Q: The target is the phosphocarrier protein from Bacillota: MKEEVFKVALETGLHARPAGILVKAAGAFKSRIELSAHGRTAPAKSIVGIMGLGAEKGDEVTVKAEGPDEEQAVKAMGAYLTGEKQ

The starting binder is this nanobody, numbered sequentially along the chain: QVQLVESGGGLVQAGGSLRLSCAASGRTSSIANMGWFRQAPGKEREFVAAILRRNGFTYYADSVKGRFTISRDNAKNTVYLQMNSLKPEDTAVYYCAAREDVGLLRSAEKADYWGQGTQVTVSS

A: Every structure and every effect on binding discussed here is a computed prediction, not a measurement.

Q: The binder's Leu52, in CDR2, rests against the target's Lys7. Is the L52F variant a weaker or stronger partner for the target?

A: Much weaker, the prediction suggests. The variant has no reliable placement on the target, so its contacts are unknown. A rigid ring may be too bulky for the space leucine occupies.

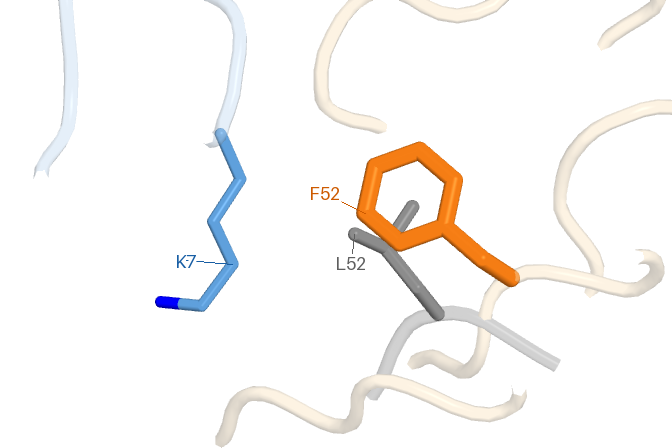
L52F beside target Lys7, with the old side chain in gray, the new one in orange and target residues in blue. The close-ups each come from a single predicted structure, whose polar contacts are dashed; some don't hold up in repeat predictions, and the text doesn't count them.

Q: The binder's Thr58, also in CDR2, only grazes target Lys7. Does T58E impair binding?

A: No, predicted binding is left intact. Glutamate stays at the fringe of Lys7 without forming a salt bridge, which may be why the opposite charge brings no gain. The substitution is not kept.

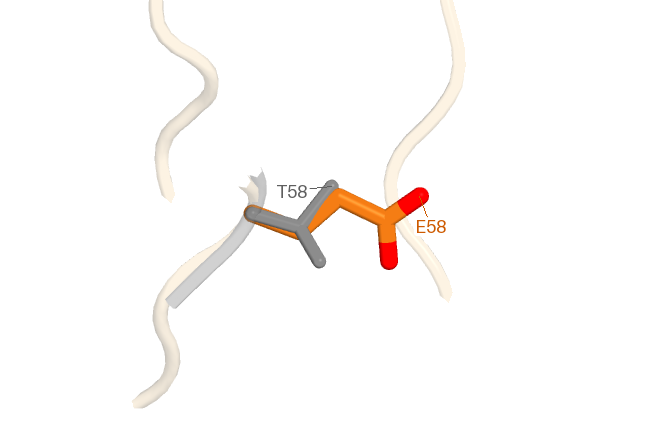
T58E, with no target residue near enough to draw.

Q: Ser29, in the binder's CDR1, has no consistent contact with the target. What is the expected affinity change for S29F?

A: A large predicted decrease, with no dependable bound arrangement. The contacts do not explain the loss.

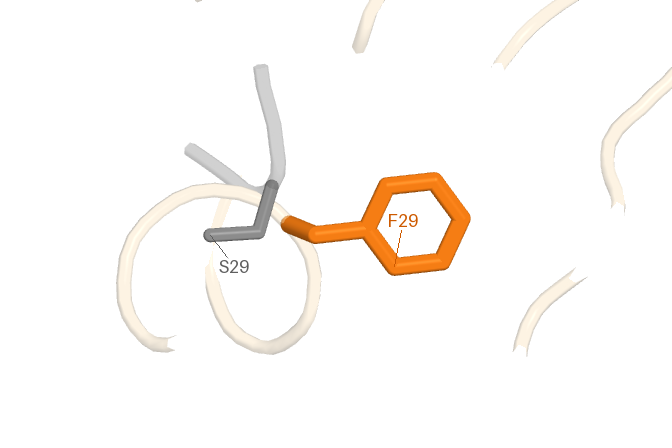
S29F, with no target residue within drawing range.

Q: Lys110, in the binder's CDR3, forms a salt bridge with target Glu4. Is binding lost with K110G?

A: Yes, predicted binding declines. Glycine makes no lasting contact with the target. Losing the charge pair is the likely cause, even though the binder's Arg99 also pairs with Glu4 in the starting design.

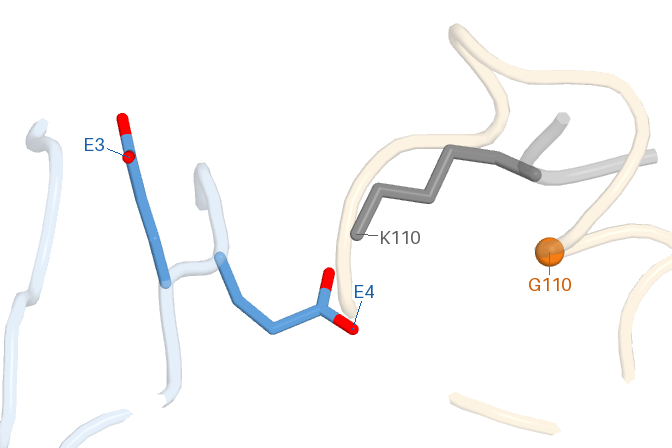
K110G with target Glu3 and Glu4.

Q: Phe57, in the binder's CDR2, lies against the target's Lys7, Ala9, Lys57 and Gly58. Does F57M make a better or a worse binder?

A: A better binder, by prediction. Methionine keeps the contacts with target Lys7, Ala9 and Lys57 and gives up Gly58. Its flexible, nonpolar chain may fit the alanine and the hydrocarbon stems of the lysines better than a flat ring does. The F57M variant becomes the parent sequence, the basis for further substitutions and comparisons.

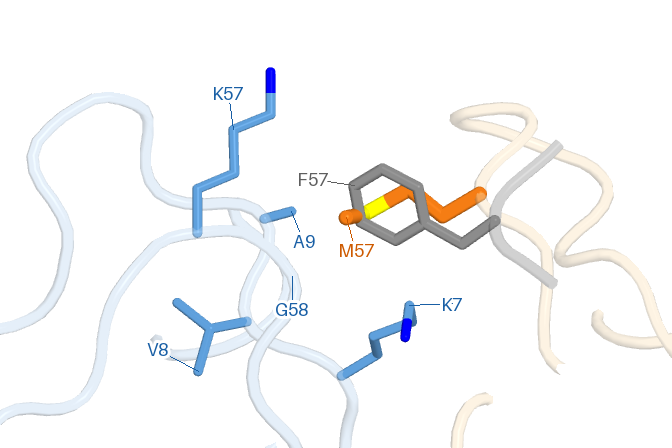
F57M among target Lys7, Val8, Ala9, Lys57 and Gly58.

Q: Val102, in the binder's CDR3, touches Phe6 on a target strand and Thr82 on a target helix. Is the V102P variant a weaker or stronger partner?

A: Weaker, it appears from the prediction. Proline only brushes target Phe6, Thr82 and Glu84. Its ring closes onto the backbone, so it probably fills this space less well than valine and may also constrain the loop.

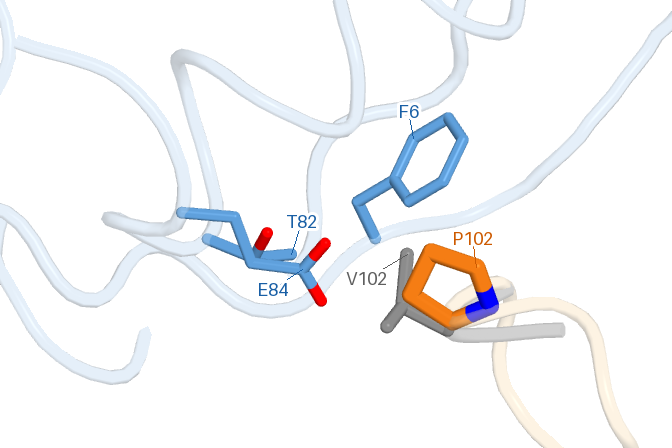
V102P with target Phe6, Thr82 and Glu84.

Q: The binder's Leu104, in CDR3, shares a backbone-to-backbone hydrogen bond with target Val5 and nestles against Val5, Phe6 and Glu60. Does L104M impair binding?

A: No, modelled binding is about the same. Methionine keeps those interactions and reaches target Lys7. Elsewhere, binder Asn55 gains a hydrogen bond to the backbone of target Thr82, and binder Val102 meets target Glu84. Methionine seems an adequate stand-in of similar size, but with no net gain, leucine stays.

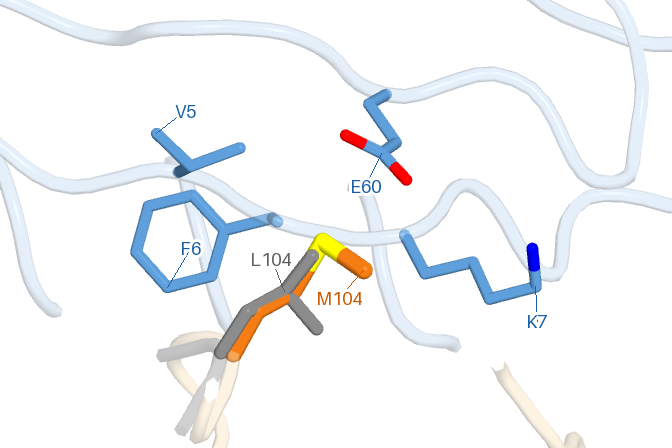
L104M against target Val5, Phe6, Lys7 and Glu60.

Q: Arg106, in the binder's CDR3, makes a salt bridge with Glu60 on a target strand. What affinity change is expected for R106G?

A: A large computed decrease. Glycine has no stable contact with the target, which suggests that the lost salt bridge is an important anchor. Extra loop flexibility could add to the cost.

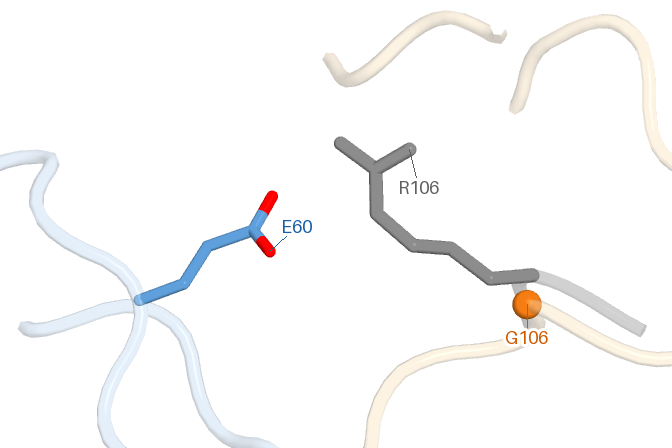
R106G with target Glu60.

Q: The binder's Asn33, in CDR1, makes no persistent target contact. Is binding lost with N33Q?

A: No, predicted binding is gained. Glutamine makes no persistent contact either, so the contacts offer no explanation, though the longer amide might help position the binder's own loops. The parent sequence is now N33Q/F57M.

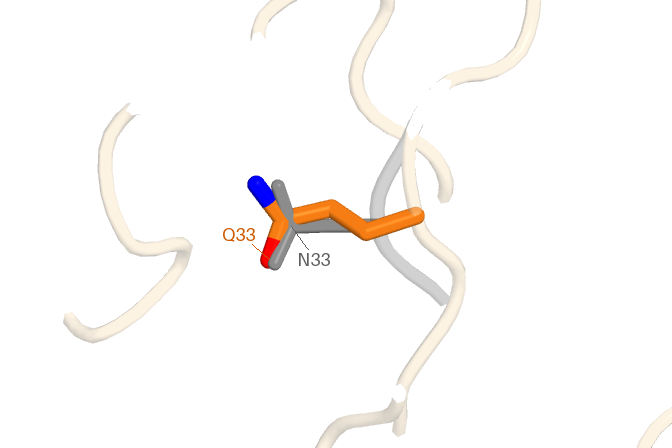
N33Q, with no target residue close enough to show.

Q: Binder Leu104 still hydrogen-bonds to the backbone of target Val5 and touches Val5, Phe6 and Glu60. Does L104I make a better or a worse binder?

A: A worse binder, by prediction. Isoleucine keeps the same contacts, while binder Leu52 gains target Thr82 and binder Val102 gains target Glu84, so the contacts alone do not account for it. Unlike leucine and methionine, isoleucine branches right beside the backbone, which may sit awkwardly against the target strand.

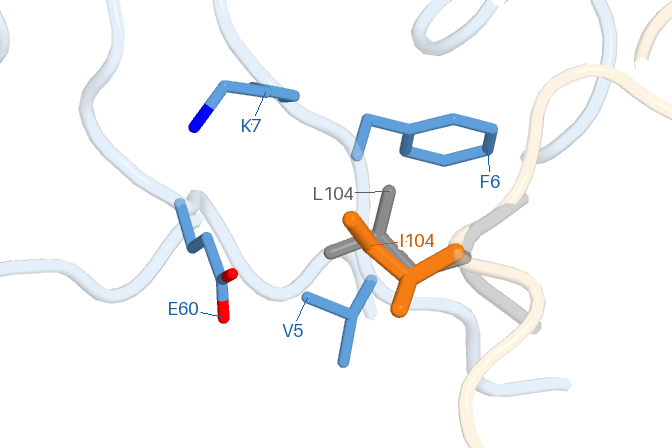
L104I against target Val5, Phe6, Lys7 and Glu60.

Q: Asn55, in the binder's CDR2, lightly touches target Ala9 and Thr82. Is the N55H variant a weaker or stronger partner?

A: Weaker, as modelled. Histidine settles against target Ala9, binder Leu52 contacts target Lys7, and binder Arg54 hydrogen-bonds to the backbone of target Gly83. These added contacts do not explain a decline. Perhaps the ring nudges CDR2 into a less favorable shape.

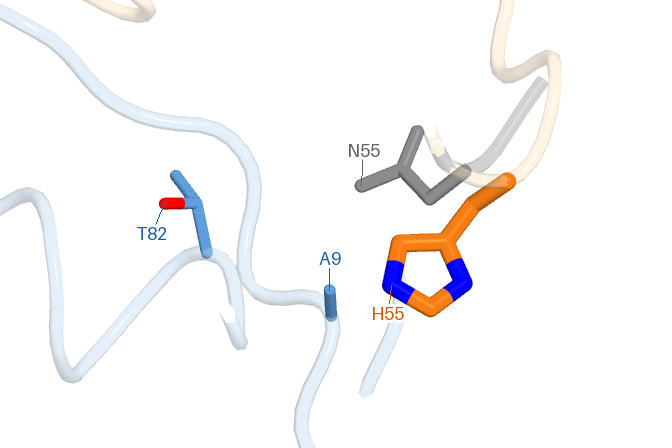
N55H with target Ala9 and Thr82.

Q: Binder Arg106 pairs with target Glu60 in the parent sequence. Does R106I impair binding?

A: Yes, predicted binding is severely impaired, and no trustworthy pose emerges. A hydrophobic side chain fails here as glycine does, pointing to a need for arginine's positive charge and reach.

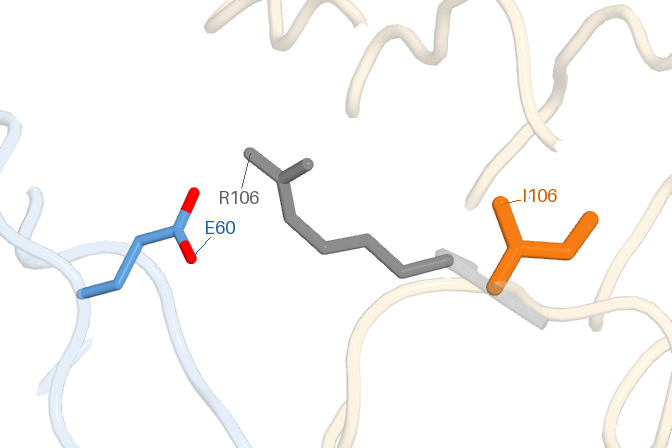
R106I, laid onto the earlier design's pose, with target Glu60.

Q: Gly103, in the binder's CDR3, skims target Glu4, Val5 and Phe6. What is the expected affinity change for G103Q?

A: A large predicted decrease, with the binder's position left uncertain. The loop probably runs too close to the target strand to admit a side chain, or needs a backbone shape that glycine adopts most easily.

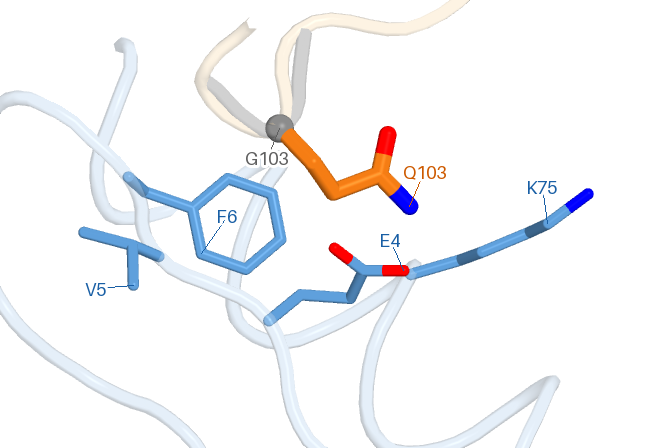
G103Q with target Glu4, Val5, Phe6 and Lys75.

Q: The binder's Met57 now lies against the target's Lys7, Val8, Ala9 and Lys57. Is binding lost with M57E?

A: Yes, computed binding declines sharply. Glutamate retains only the contact with target Lys7 and forms no salt bridge with either lysine. Despite its positive charges, this patch seems to reward nonpolar packing, which both methionine and phenylalanine supply.

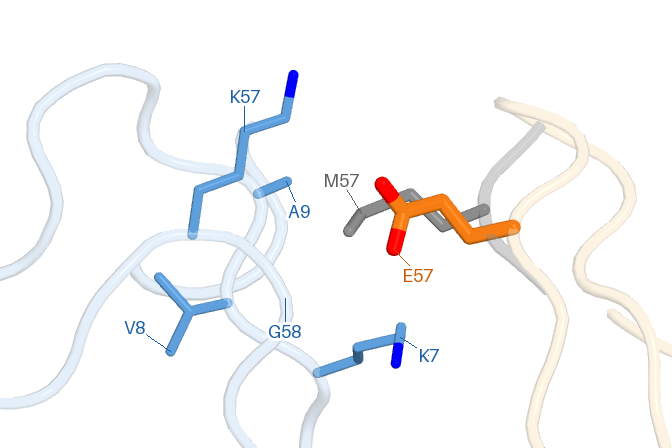
M57E among target Lys7, Val8, Ala9, Lys57 and Gly58.

Q: Binder Thr58 has just a glancing contact with target Lys7. Does T58Y make a better or a worse binder?

A: A far worse binder, by prediction. Tyrosine also hardly reaches Lys7. Binder Tyr59 now leans on that lysine, while binder Leu104 loses target Phe6. Since glutamate is tolerated here in the starting design, the bulky ring may be what shifts the interface.

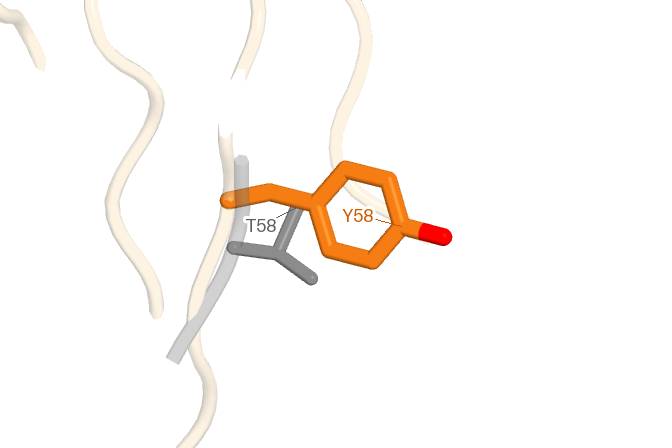
T58Y, with no target residue near enough to appear.

Q: Binder Gly103 sits in light contact with target Glu4, Val5 and Phe6. Is the G103Y variant a weaker or stronger partner?

A: Much weaker, the prediction indicates, and it cannot be placed with confidence. An aromatic ring and a flexible amide both fare badly, strengthening the inference that this position needs glycine.

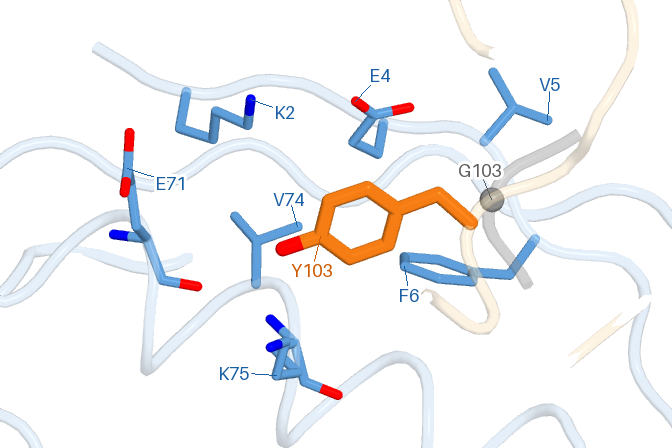
G103Y with nearby target residues, including Glu4, Val5, Phe6 and Lys75.

Q: Binder Leu104 has its backbone bond to target Val5 and its packing with Val5, Phe6 and Glu60. Does L104F impair binding?

A: Yes, modelled binding is greatly impaired. Phenylalanine keeps the backbone bond and touches Val5 and Glu60, but loses Phe6, and the salt bridge from binder Arg106 to Glu60 disappears. Binder Leu52 gains target Thr82, and binder Thr58 and Tyr59 gain hydrogen bonds with target Lys7. The ring probably displaces interactions worth more than these additions.

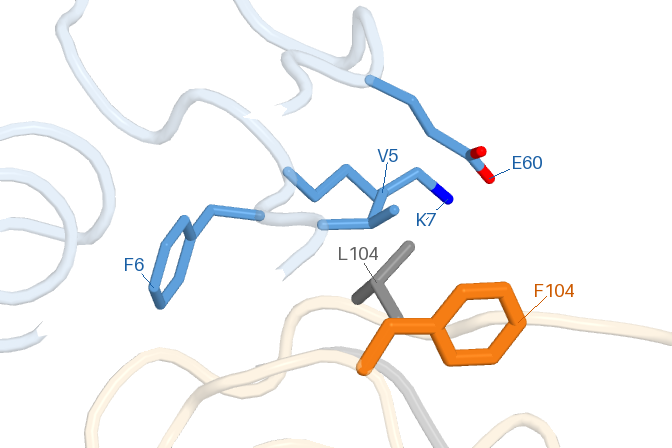
L104F against target Val5, Phe6, Lys7 and Glu60.

Q: Tyr59, in the binder's CDR2, makes marginal contact with target Lys7 and Glu60. What affinity change is expected for Y59D?

A: A predicted decrease. Aspartate forms a salt bridge with target Lys7, binder Thr58 gains a backbone hydrogen bond to that lysine, and binder Val102 meets target Glu84. However, binder Arg106 now lies near the like charge of Lys7, and binder Leu104 loses target Phe6. Those costs seem to outweigh the new charge pair.

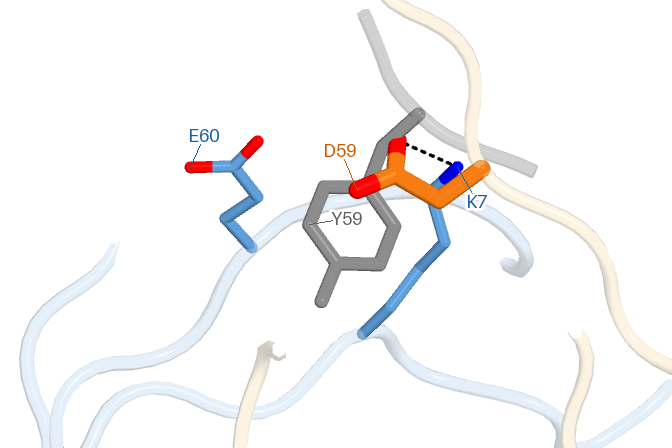
Y59D with target Lys7 and Glu60.

Q: Binder Asn55 remains at the edge of target Ala9 and Thr82. Is binding lost with N55Y?

A: Yes, predicted binding declines. As with histidine, the ring rests on target Ala9 and binder Arg54 hydrogen-bonds to the backbone of target Gly83. The contacts leave the cause unclear, but both results suggest that the smaller asparagine suits this loop better than a ring.

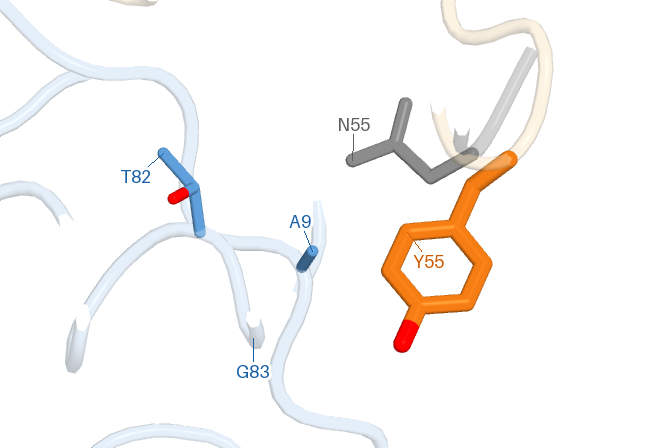
N55Y with target Ala9, Thr82 and Gly83.

Q: Which design comes out best overall?

A: The N33Q/F57M variant, which has a confidently modelled interface and is predicted to bind far better than the starting design: QVQLVESGGGLVQAGGSLRLSCAASGRTSSIAQMGWFRQAPGKEREFVAAILRRNGMTYYADSVKGRFTISRDNAKNTVYLQMNSLKPEDTAVYYCAAREDVGLLRSAEKADYWGQGTQVTVSS

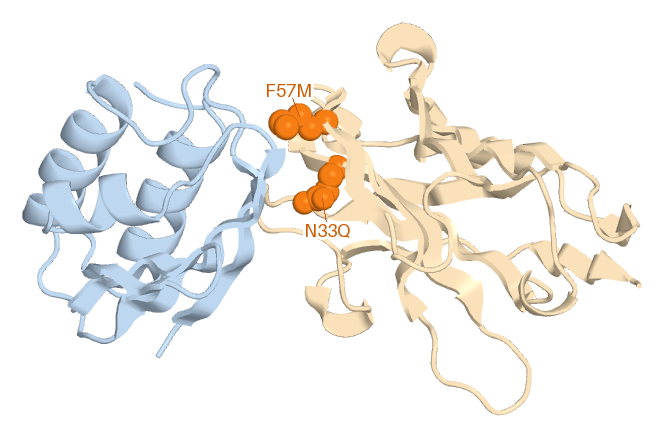
The whole final complex, with the target in pale blue, the binder in pale orange and the side chains changed by N33Q/F57M as orange spheres.

Q: What does this target want from a binder?

A: The predictions favor a CDR3 that lies close along the target strand from Glu4 to Phe6. On the binder, that means glycine at 103, valine at 102 against target Phe6 and Thr82, and leucine or methionine at 104, with its backbone bonded to target Val5.

They also favor positive side chains facing the target's glutamates, above all binder Arg106 at Glu60, followed by binder Lys110 at Glu4. In the best design, binder Arg99 and Arg54 form salt bridges with target Glu4 and Glu84 respectively, though no variant tests their worth. Binder position 57 does best with flexible, nonpolar methionine against target Lys7, Val8, Ala9 and Lys57, and glutamine at binder position 33 helps without an evident contact.

The predictions argue against rings in place of the binder's Ser29, Leu52, Asn55, Thr58 or Leu104, as well as proline at 102, a side chain at 103, isoleucine at 104, and acidic residues at 57 or 59. Several variants add contacts and still fare worse, so preserving the CDR3 fit and its salt bridges appears to matter more than touching more of the target.